The starting design was a 64-residue helical minibinder set against a GIY-YIG nuclease family protein from Vibrio, possibly a single domain of it. Every structure and outcome described here was computed from models of the complex, and none was measured.

Target sequence: MNPGYIYIMEDQSNCNIVKVGYSEDPIQRLRQLYTTGTPLPYIITYLWGVKDMLNAERVAHAVLEGHRVNPNREFFYIVPPMSNLPGQYCPDTCDCYLYTLAGLIEERFSDCNIEAIPIDLNWFKQKYAERLQLFPEGVKGFT

Starting binder sequence: QLSPEEKREFLRRVFDLVMNYDLSEEELRALVREHAREFGIPEEGVARAFRIMRQLRLIRRAMQ

This is the structural model for those sequences.
């Protein structure tokens, strides 16, 4: 068993793309993902504590398989591109749709008997505030 | 002004109306306005809710 977290991280450069992954240390993961090729850090918008990260991630990715941006990477469209629609949506529309996708993931965790404890992000951010100060002001890893 | 939780609850209701019912745009606008009234949302927030509703409606049609 590999206890840790499942995260959904929003791309601040494109509100329609999220990264869905696992980590024992989501703050270190945010730091690792903030490279010179990334103009803004990701933001954690959903976080679950799980008893087996690999199994939980596999289940979460299965829910979102039709949303995958690149089949070899772990990035997902919130709203998949469609030929007869504009490719840009306002952030509130993306937030609405992402809330529903997160709910589908939670349903699938329950259906698969995966205990997934939603983590209060305000609590998590306050608990790790010192580590989060390593990011530039105004571009923190949380909402 | 709405709390972040109230805003999410309102937007969840807009999403549900658009995705889970077969309503005309006029019917959707009427229901969205009714819910906005219940949440105490000012007119500028109603206009924003209509833009979100229309984007969601276009997404639903494209997925069908």

The binder met the target with its first and third helices. From the first, Leu11, Arg12, Phe15 and Met19 lay along a helical stretch of the target bearing Cys96, Tyr97, Tyr99 and Thr100. From the third, Ile52, Gln55 and Leu56 gathered around the target's Asp92 and Thr93, while Ile59, Ala62 and Met63 reached loop residues including Val79, Met82, Leu85 and Tyr89. The binder's Lys7 and Arg48 both formed salt bridges with Asp92. This design served as the first lead, and each swap was made on the lead of the time.

## Design 1: Leu11 and Phe15

In the binder's first helix, Leu11 was changed to Met and Phe15 to Glu. The leucine had rested on the target's Cys96, and the phenyl ring on Cys96, Tyr97 and Thr100. In short, the variant was predicted to bind worse than the current lead and was dropped. No reliable pose emerged. Placing a carboxylate on a largely nonpolar surface may have been costly, but the methionine could also have contributed.

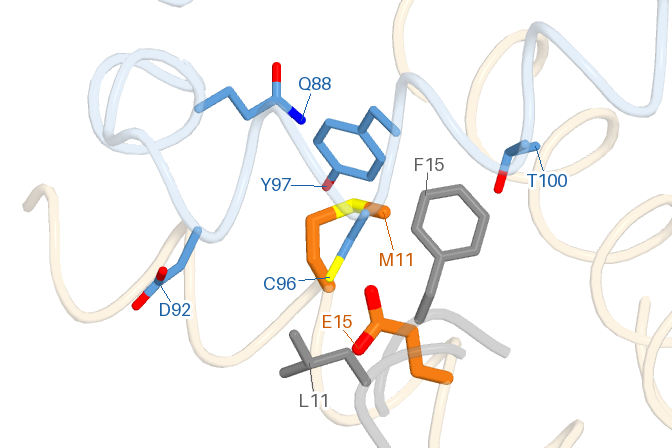
Leu11 to Met and Phe15 to Glu near the target's Asp92, Cys96, Tyr97 and Thr100, with old side chains gray, new ones orange and target residues blue. Each close-up shows one of several predicted models, with close polar atoms joined by dashes; only those that persist from model to model count as bonds in the text.

## Design 2: Ala62

Binder Ala62, near the end of the third helix and touching the target's Met82 and Leu85, became Asn. This swap weakened predicted binding and was not kept. The model could not place the binder with confidence. An amide is larger and more polar than a methyl group, and these nonpolar neighbors plausibly offered it little room.

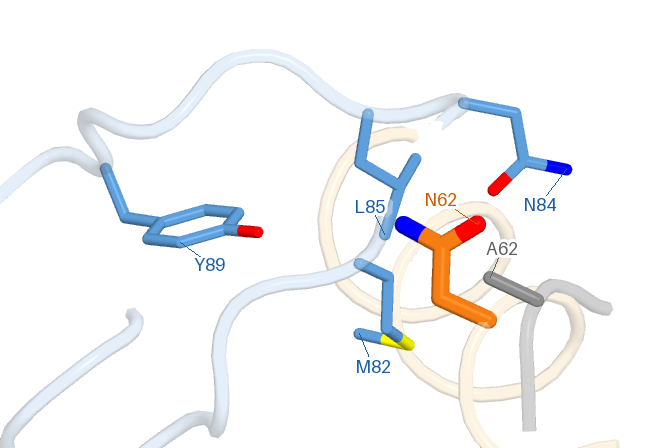
Ala62 to Asn, laid onto the earlier design's pose, near target Met82, Asn84, Leu85 and Tyr89.

## Design 3: Ile59 and Ala62

The binder's Ile59 was swapped to Met and Ala62 to Tyr. The isoleucine had nestled among the target's Val79, Tyr89 and Tyr97, with the alanine a turn further on beside Met82 and Leu85. The variant was predicted to associate less readily than the current lead, which stayed in place. Its position on the target was uncertain. Either the flexible methionine or the bulky ring could have spoiled the fit against the loops.

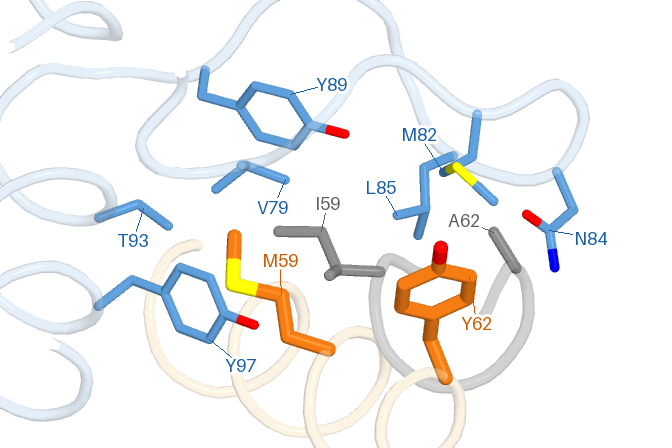
Ile59 to Met and Ala62 to Tyr among target Val79, Met82, Leu85, Tyr89 and Tyr97.

## Design 4: Phe15 and Ile59

Phe15 to Ile and Ile59 to Ala altered both contacting helices of the binder. The old side chains had shared the target's Tyr97, with Phe15 also covering Cys96 and Thr100, and Ile59 meeting Val79 and Tyr89. By the prediction, this variant may well have bound less tightly than the current lead, and it was set aside. No dependable complex was obtained. Alanine probably left a gap at position 59, though the effect of each swap could not be separated.

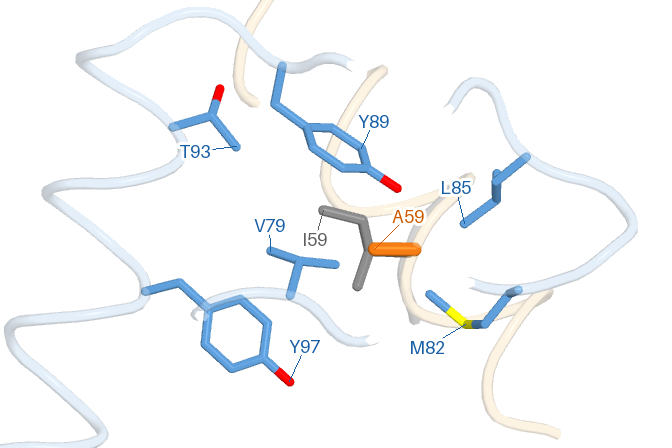
Ile59 to Ala, laid onto the earlier design's pose, near target Val79, Tyr89, Thr93 and Tyr97.

## Design 5: Asn20

Asn20, in the binder's first helix, made no lasting contact with the target and was changed to Ala. The swap was predicted to leave binding about the same, so the lead was unchanged. Alanine also stayed clear of the target, suggesting that this position had little part in recognition.

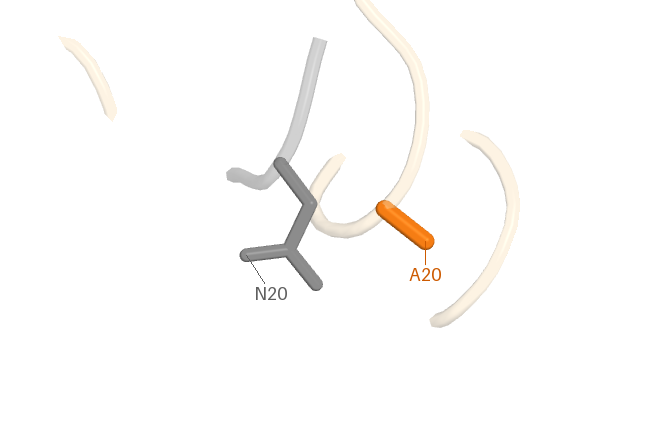
Asn20 to Ala, with no target residue close enough to be drawn.

## Design 6: Ala62

Ala62 to Leu put a larger hydrocarbon where the binder's methyl group had met the target's Met82 and Leu85. Afterward, the binder was expected to hold on more loosely than the current lead, and alanine was retained. The modelled pose was unreliable. Since polar asparagine and nonpolar leucine had each fared worse as single swaps, size appeared to be the limit here.

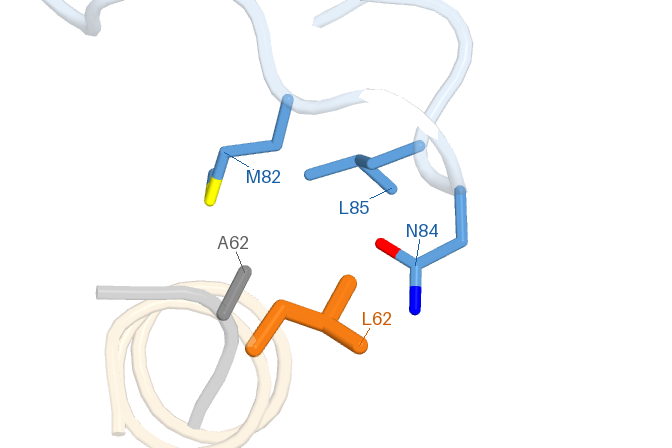
Ala62 to Leu beside target Met82, Asn84 and Leu85.

## Design 7: Arg12 and Ile52

The binder's Arg12, which lay against the target's Tyr99, became Tyr, and Ile52, which lay against Asp92, became Leu. The predicted result was worse binding, and neither swap was carried forward. Without a trustworthy pose, the contacts gave no explanation. The loss of a long, charged side chain and the shifted branch point at position 52 both remained possible causes.

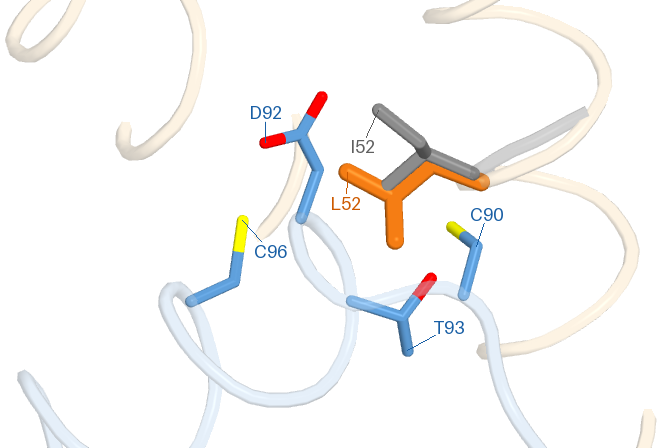
Ile52 to Leu, laid onto the earlier design's pose, near target Cys90, Asp92, Thr93 and Cys96.

## Design 8: Lys7

Lys7, in the binder's first helix, had formed a salt bridge with the target's Asp92 and was swapped to Trp. This strengthened predicted binding, and the variant became the current lead. Tryptophan only grazed Asp92, but binder Leu11 now touched that residue and binder Ile52 gained contact with Thr93. The benefit may therefore have come from closer seating of the neighbors. Salt bridges exposed to water often contribute little, which could explain why this one was dispensable.

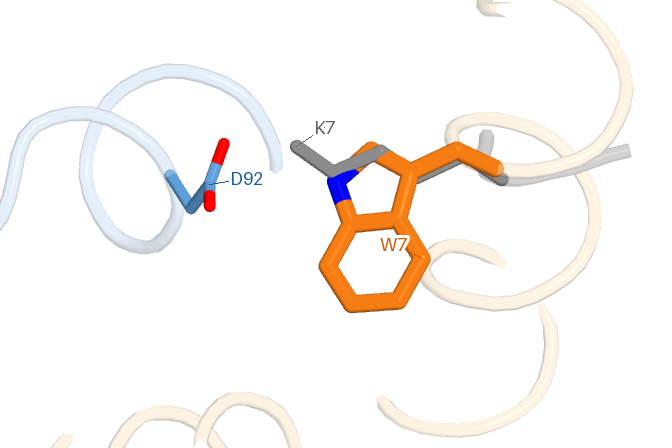
Lys7 to Trp beside target Asp92.

## Design 9: Ile59

On the lead carrying Trp7, binder Ile59 was changed to Thr at its site among the target's Val79, Tyr89 and Tyr97. The variant was predicted to associate far less readily than the current lead and was discarded. It found no convincing pose. Threonine keeps the branch at the beta carbon but is shorter and bears a hydroxyl, so it probably filled this nonpolar site poorly.

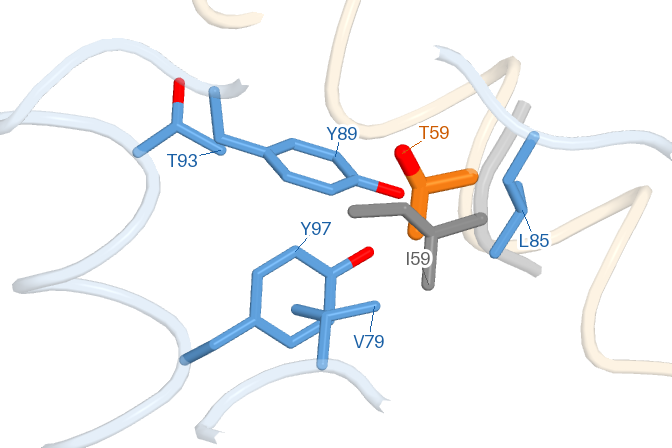
Ile59 to Thr near target Val79, Leu85, Tyr89, Thr93 and Tyr97.

## Design 10: Ile59

Ile59 to Leu exchanged the binder residue touching the target's Val79, Tyr89 and Tyr97 for its isomer. Taken alone, this swap made the modelled binding far weaker, and isoleucine stayed. The complex was again poorly defined. Leucine matches isoleucine in volume and greasiness, so the site seemed to select for shape, a reading consistent with the methionine, alanine and threonine variants.

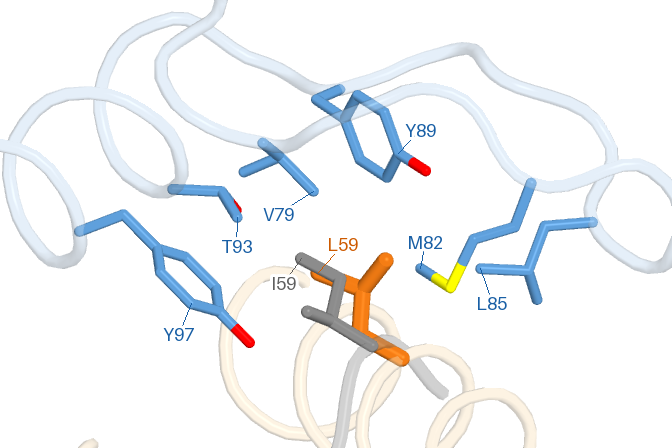
Ile59 to Leu near target Val79, Met82, Leu85, Tyr89 and Tyr97.

## Design 11: Gln55 and Leu56

In the binder's third helix, Gln55 became Ile and Leu56 became Tyr. The glutamine had leaned on the target's Tyr89 and Thr93 while hydrogen bonding to Thr93 and the backbone of Cys90, and the leucine had touched Thr93. The pair was predicted to weaken binding greatly and was not adopted. No credible arrangement was found. Isoleucine could not supply the amide's hydrogen bonds, and tyrosine may have added crowding.

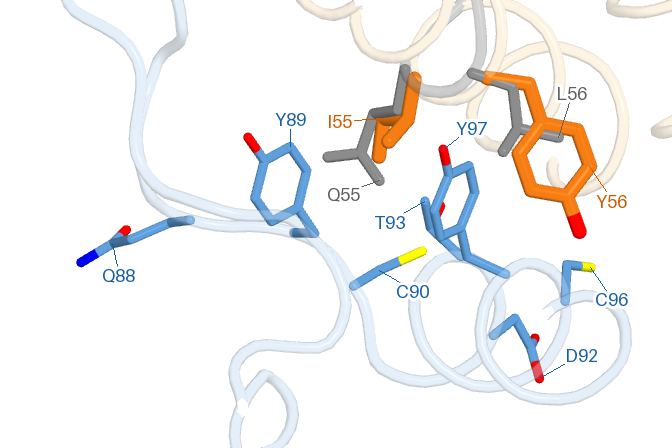
Gln55 to Ile and Leu56 to Tyr, laid onto the earlier design's pose, near target Tyr89, Cys90, Thr93 and Tyr97.

## Design 12: Leu11 and Ile52

The binder's Leu11 and Ile52 were both swapped to Phe. Leu11 had touched the target's Asp92 and Cys96, and Ile52 had touched Cys90, Asp92 and Thr93. With both rings, the binder was expected to hold on about as tightly as the current lead, which was retained. Phe11 kept Asp92 but lost Cys96, while Phe52 gave up Cys90 and reached Cys96. Binder Leu56 shifted from Thr93 to Tyr97. The extra bulk apparently redistributed contacts without a net gain.

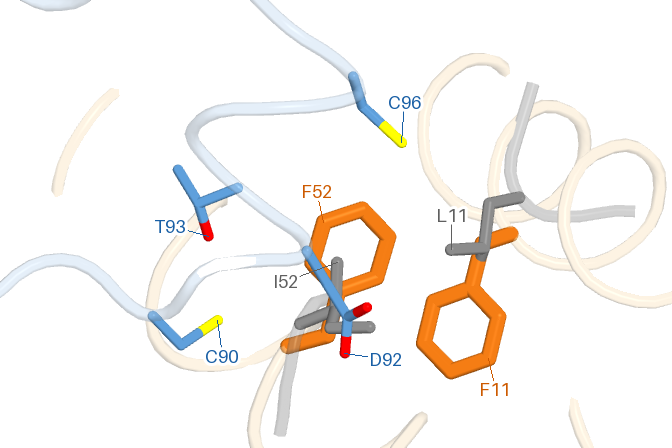
Leu11 to Phe and Ile52 to Phe around target Cys90, Asp92, Thr93 and Cys96.

## Design 13: Leu56

Binder Leu56, which rested on the target's Thr93 from within the third helix, was changed to Pro. The computed verdict was far worse binding, and the swap was dropped. The model gave no settled pose. Proline lacks the backbone hydrogen that a helix needs, so it may have both removed leucine's packing and distorted the segment carrying the binder's Gln55 and Ile59.

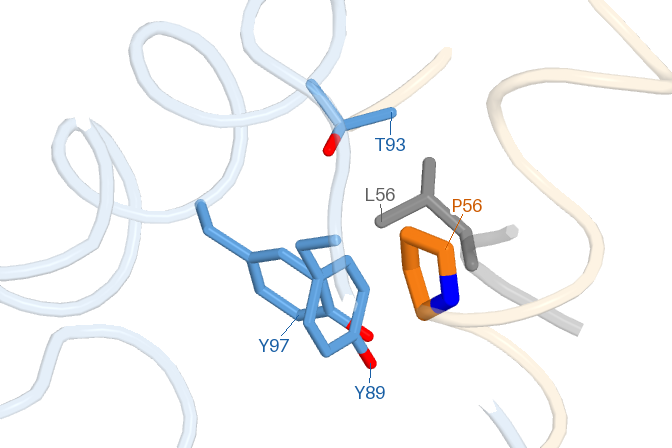
Leu56 to Pro near target Tyr89, Thr93 and Tyr97.

## Design 14: Gln55

Gln55 to Leu replaced the binder amide that had hydrogen bonded to the target's Thr93 and Cys90 backbone and lain against Tyr89. This sharply weakened predicted binding, and glutamine was kept. The binder could not be placed reliably. With this swap isolated, the polar group looked important: leucine and the earlier isoleucine could both offer packing, but neither could satisfy the target's hydroxyl and backbone.

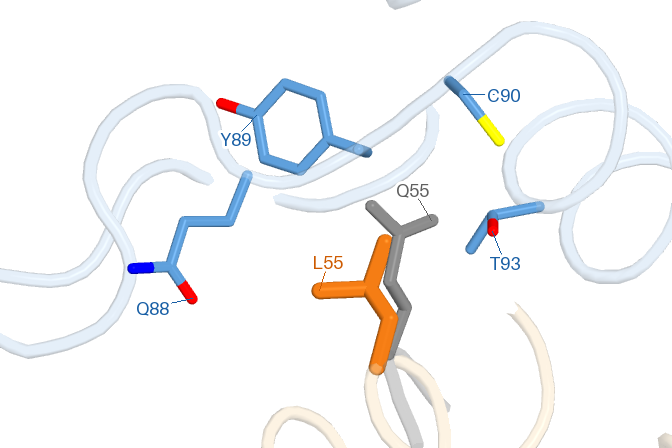
Gln55 to Leu near target Gln88, Tyr89, Cys90 and Thr93.

## Design 15: Pro4 and Ile52

The binder's Pro4, early in the first helix and without steady target contact, became Gln. Ile52, which touched the target's Cys90, Asp92 and Thr93, became Val. The variant was predicted to associate far more readily and took over as the current lead, with both swaps kept. Gln4 remained out of contact, Val52 touched only Asp92, and binder Arg51 came to rest on Cys90. These contacts did not explain so large a gain. Valine may have eased the seating of the third helix, or glutamine may have altered the start of the first, but neither was tested alone.

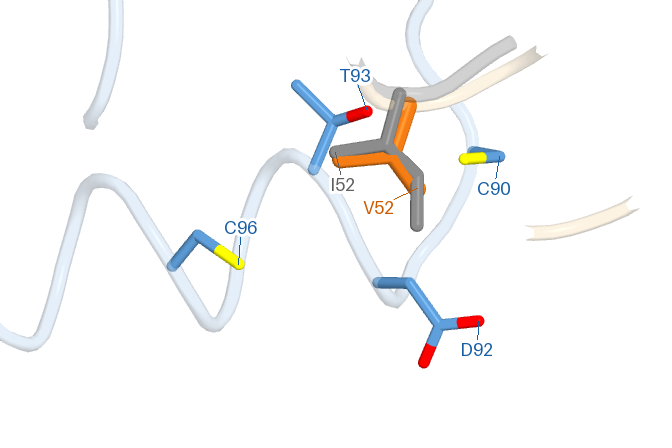
Ile52 to Val near target Cys90, Asp92, Thr93 and Cys96.

## Design 16: Phe15

Binder Phe15, whose ring had covered the target's Cys96, Tyr97 and Thr100, was swapped to Ala. By the prediction, this variant may well have bound more tightly than the current lead, and it was adopted. Ala15 touched the target's Cys96 and Tyr99. Binder Arg12 gained a hydrogen bond to Tyr46, and binder Asp16 both packed against Tyr99 and hydrogen bonded to it. In exchange, the Arg51 contact with Cys90, the Val52 contact with Asp92 and the Gln55 bond to the Cys90 backbone were lost.

Removing the ring plausibly let the first helix settle toward Tyr99. The earlier glutamate and isoleucine were larger than alanine, but each had come with another swap on a different lead, so they offered no clean comparison.

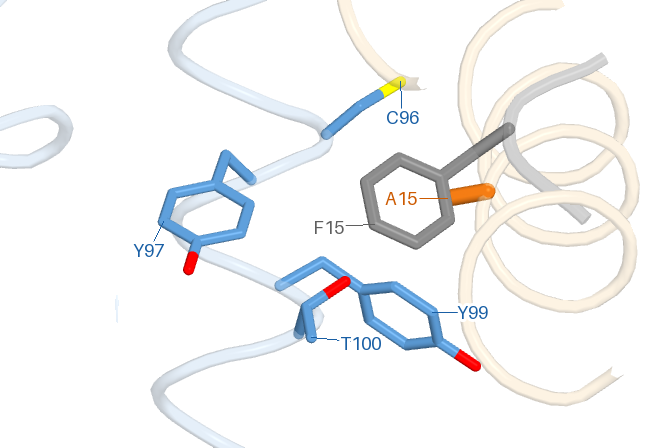
Phe15 to Ala near target Cys96, Tyr97, Tyr99 and Thr100.

## The final design and the target's preferences

The best design overall carried Pro4 to Gln, Lys7 to Trp, Phe15 to Ala and Ile52 to Val. It was predicted to bind far better than the start, with a confidently modelled interface.

Final binder sequence: QLSQEEWREFLRRVADLVMNYDLSEEELRALVREHAREFGIPEEGVARAFRVMRQLRLIRRAMQ

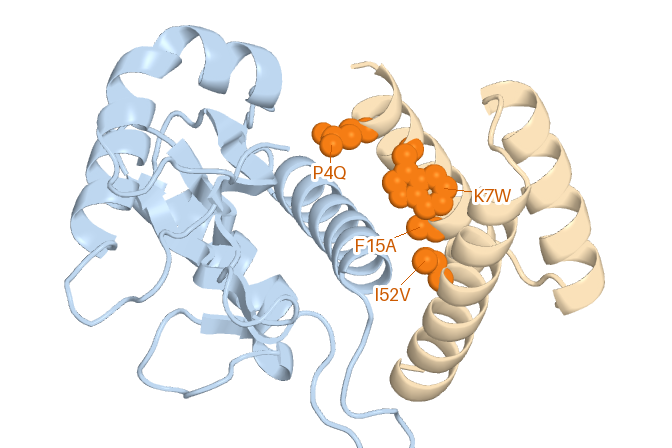
The whole final complex, with the target pale blue, the binder pale orange and side chains that differ from the start as orange spheres.

On the binder's third helix, the predictions favored isoleucine at 59 against the target's Val79, Tyr89 and Tyr97, and a residue as small as alanine at 62 against Met82 and Leu85. They favored glutamine at 55, which kept its hydrogen bond to Thr93, and leucine at 56, finally packed against Cys96 and Tyr97. Valine at 52 ended beside Cys96, though its benefit could not be separated from that of Gln4.

On the first helix, they favored tryptophan at 7, which in the final model hydrogen bonded to the target's Asp92 while binder Arg48 maintained its salt bridge there. They also favored alanine at 15, flanked by the binder's Arg12 and Asp16 making hydrogen bonds to the target's Tyr46 and Tyr99. Binder Leu11 and Met19 supplied nonpolar packing along the target helix.

The predictions argued against enlarging position 62, reshaping position 59 even to leucine, replacing the amide at 55 with hydrocarbon, or putting proline at 56. Overall, they favored closely fitted nonpolar side chains and well-placed hydrogen bonds over added bulk.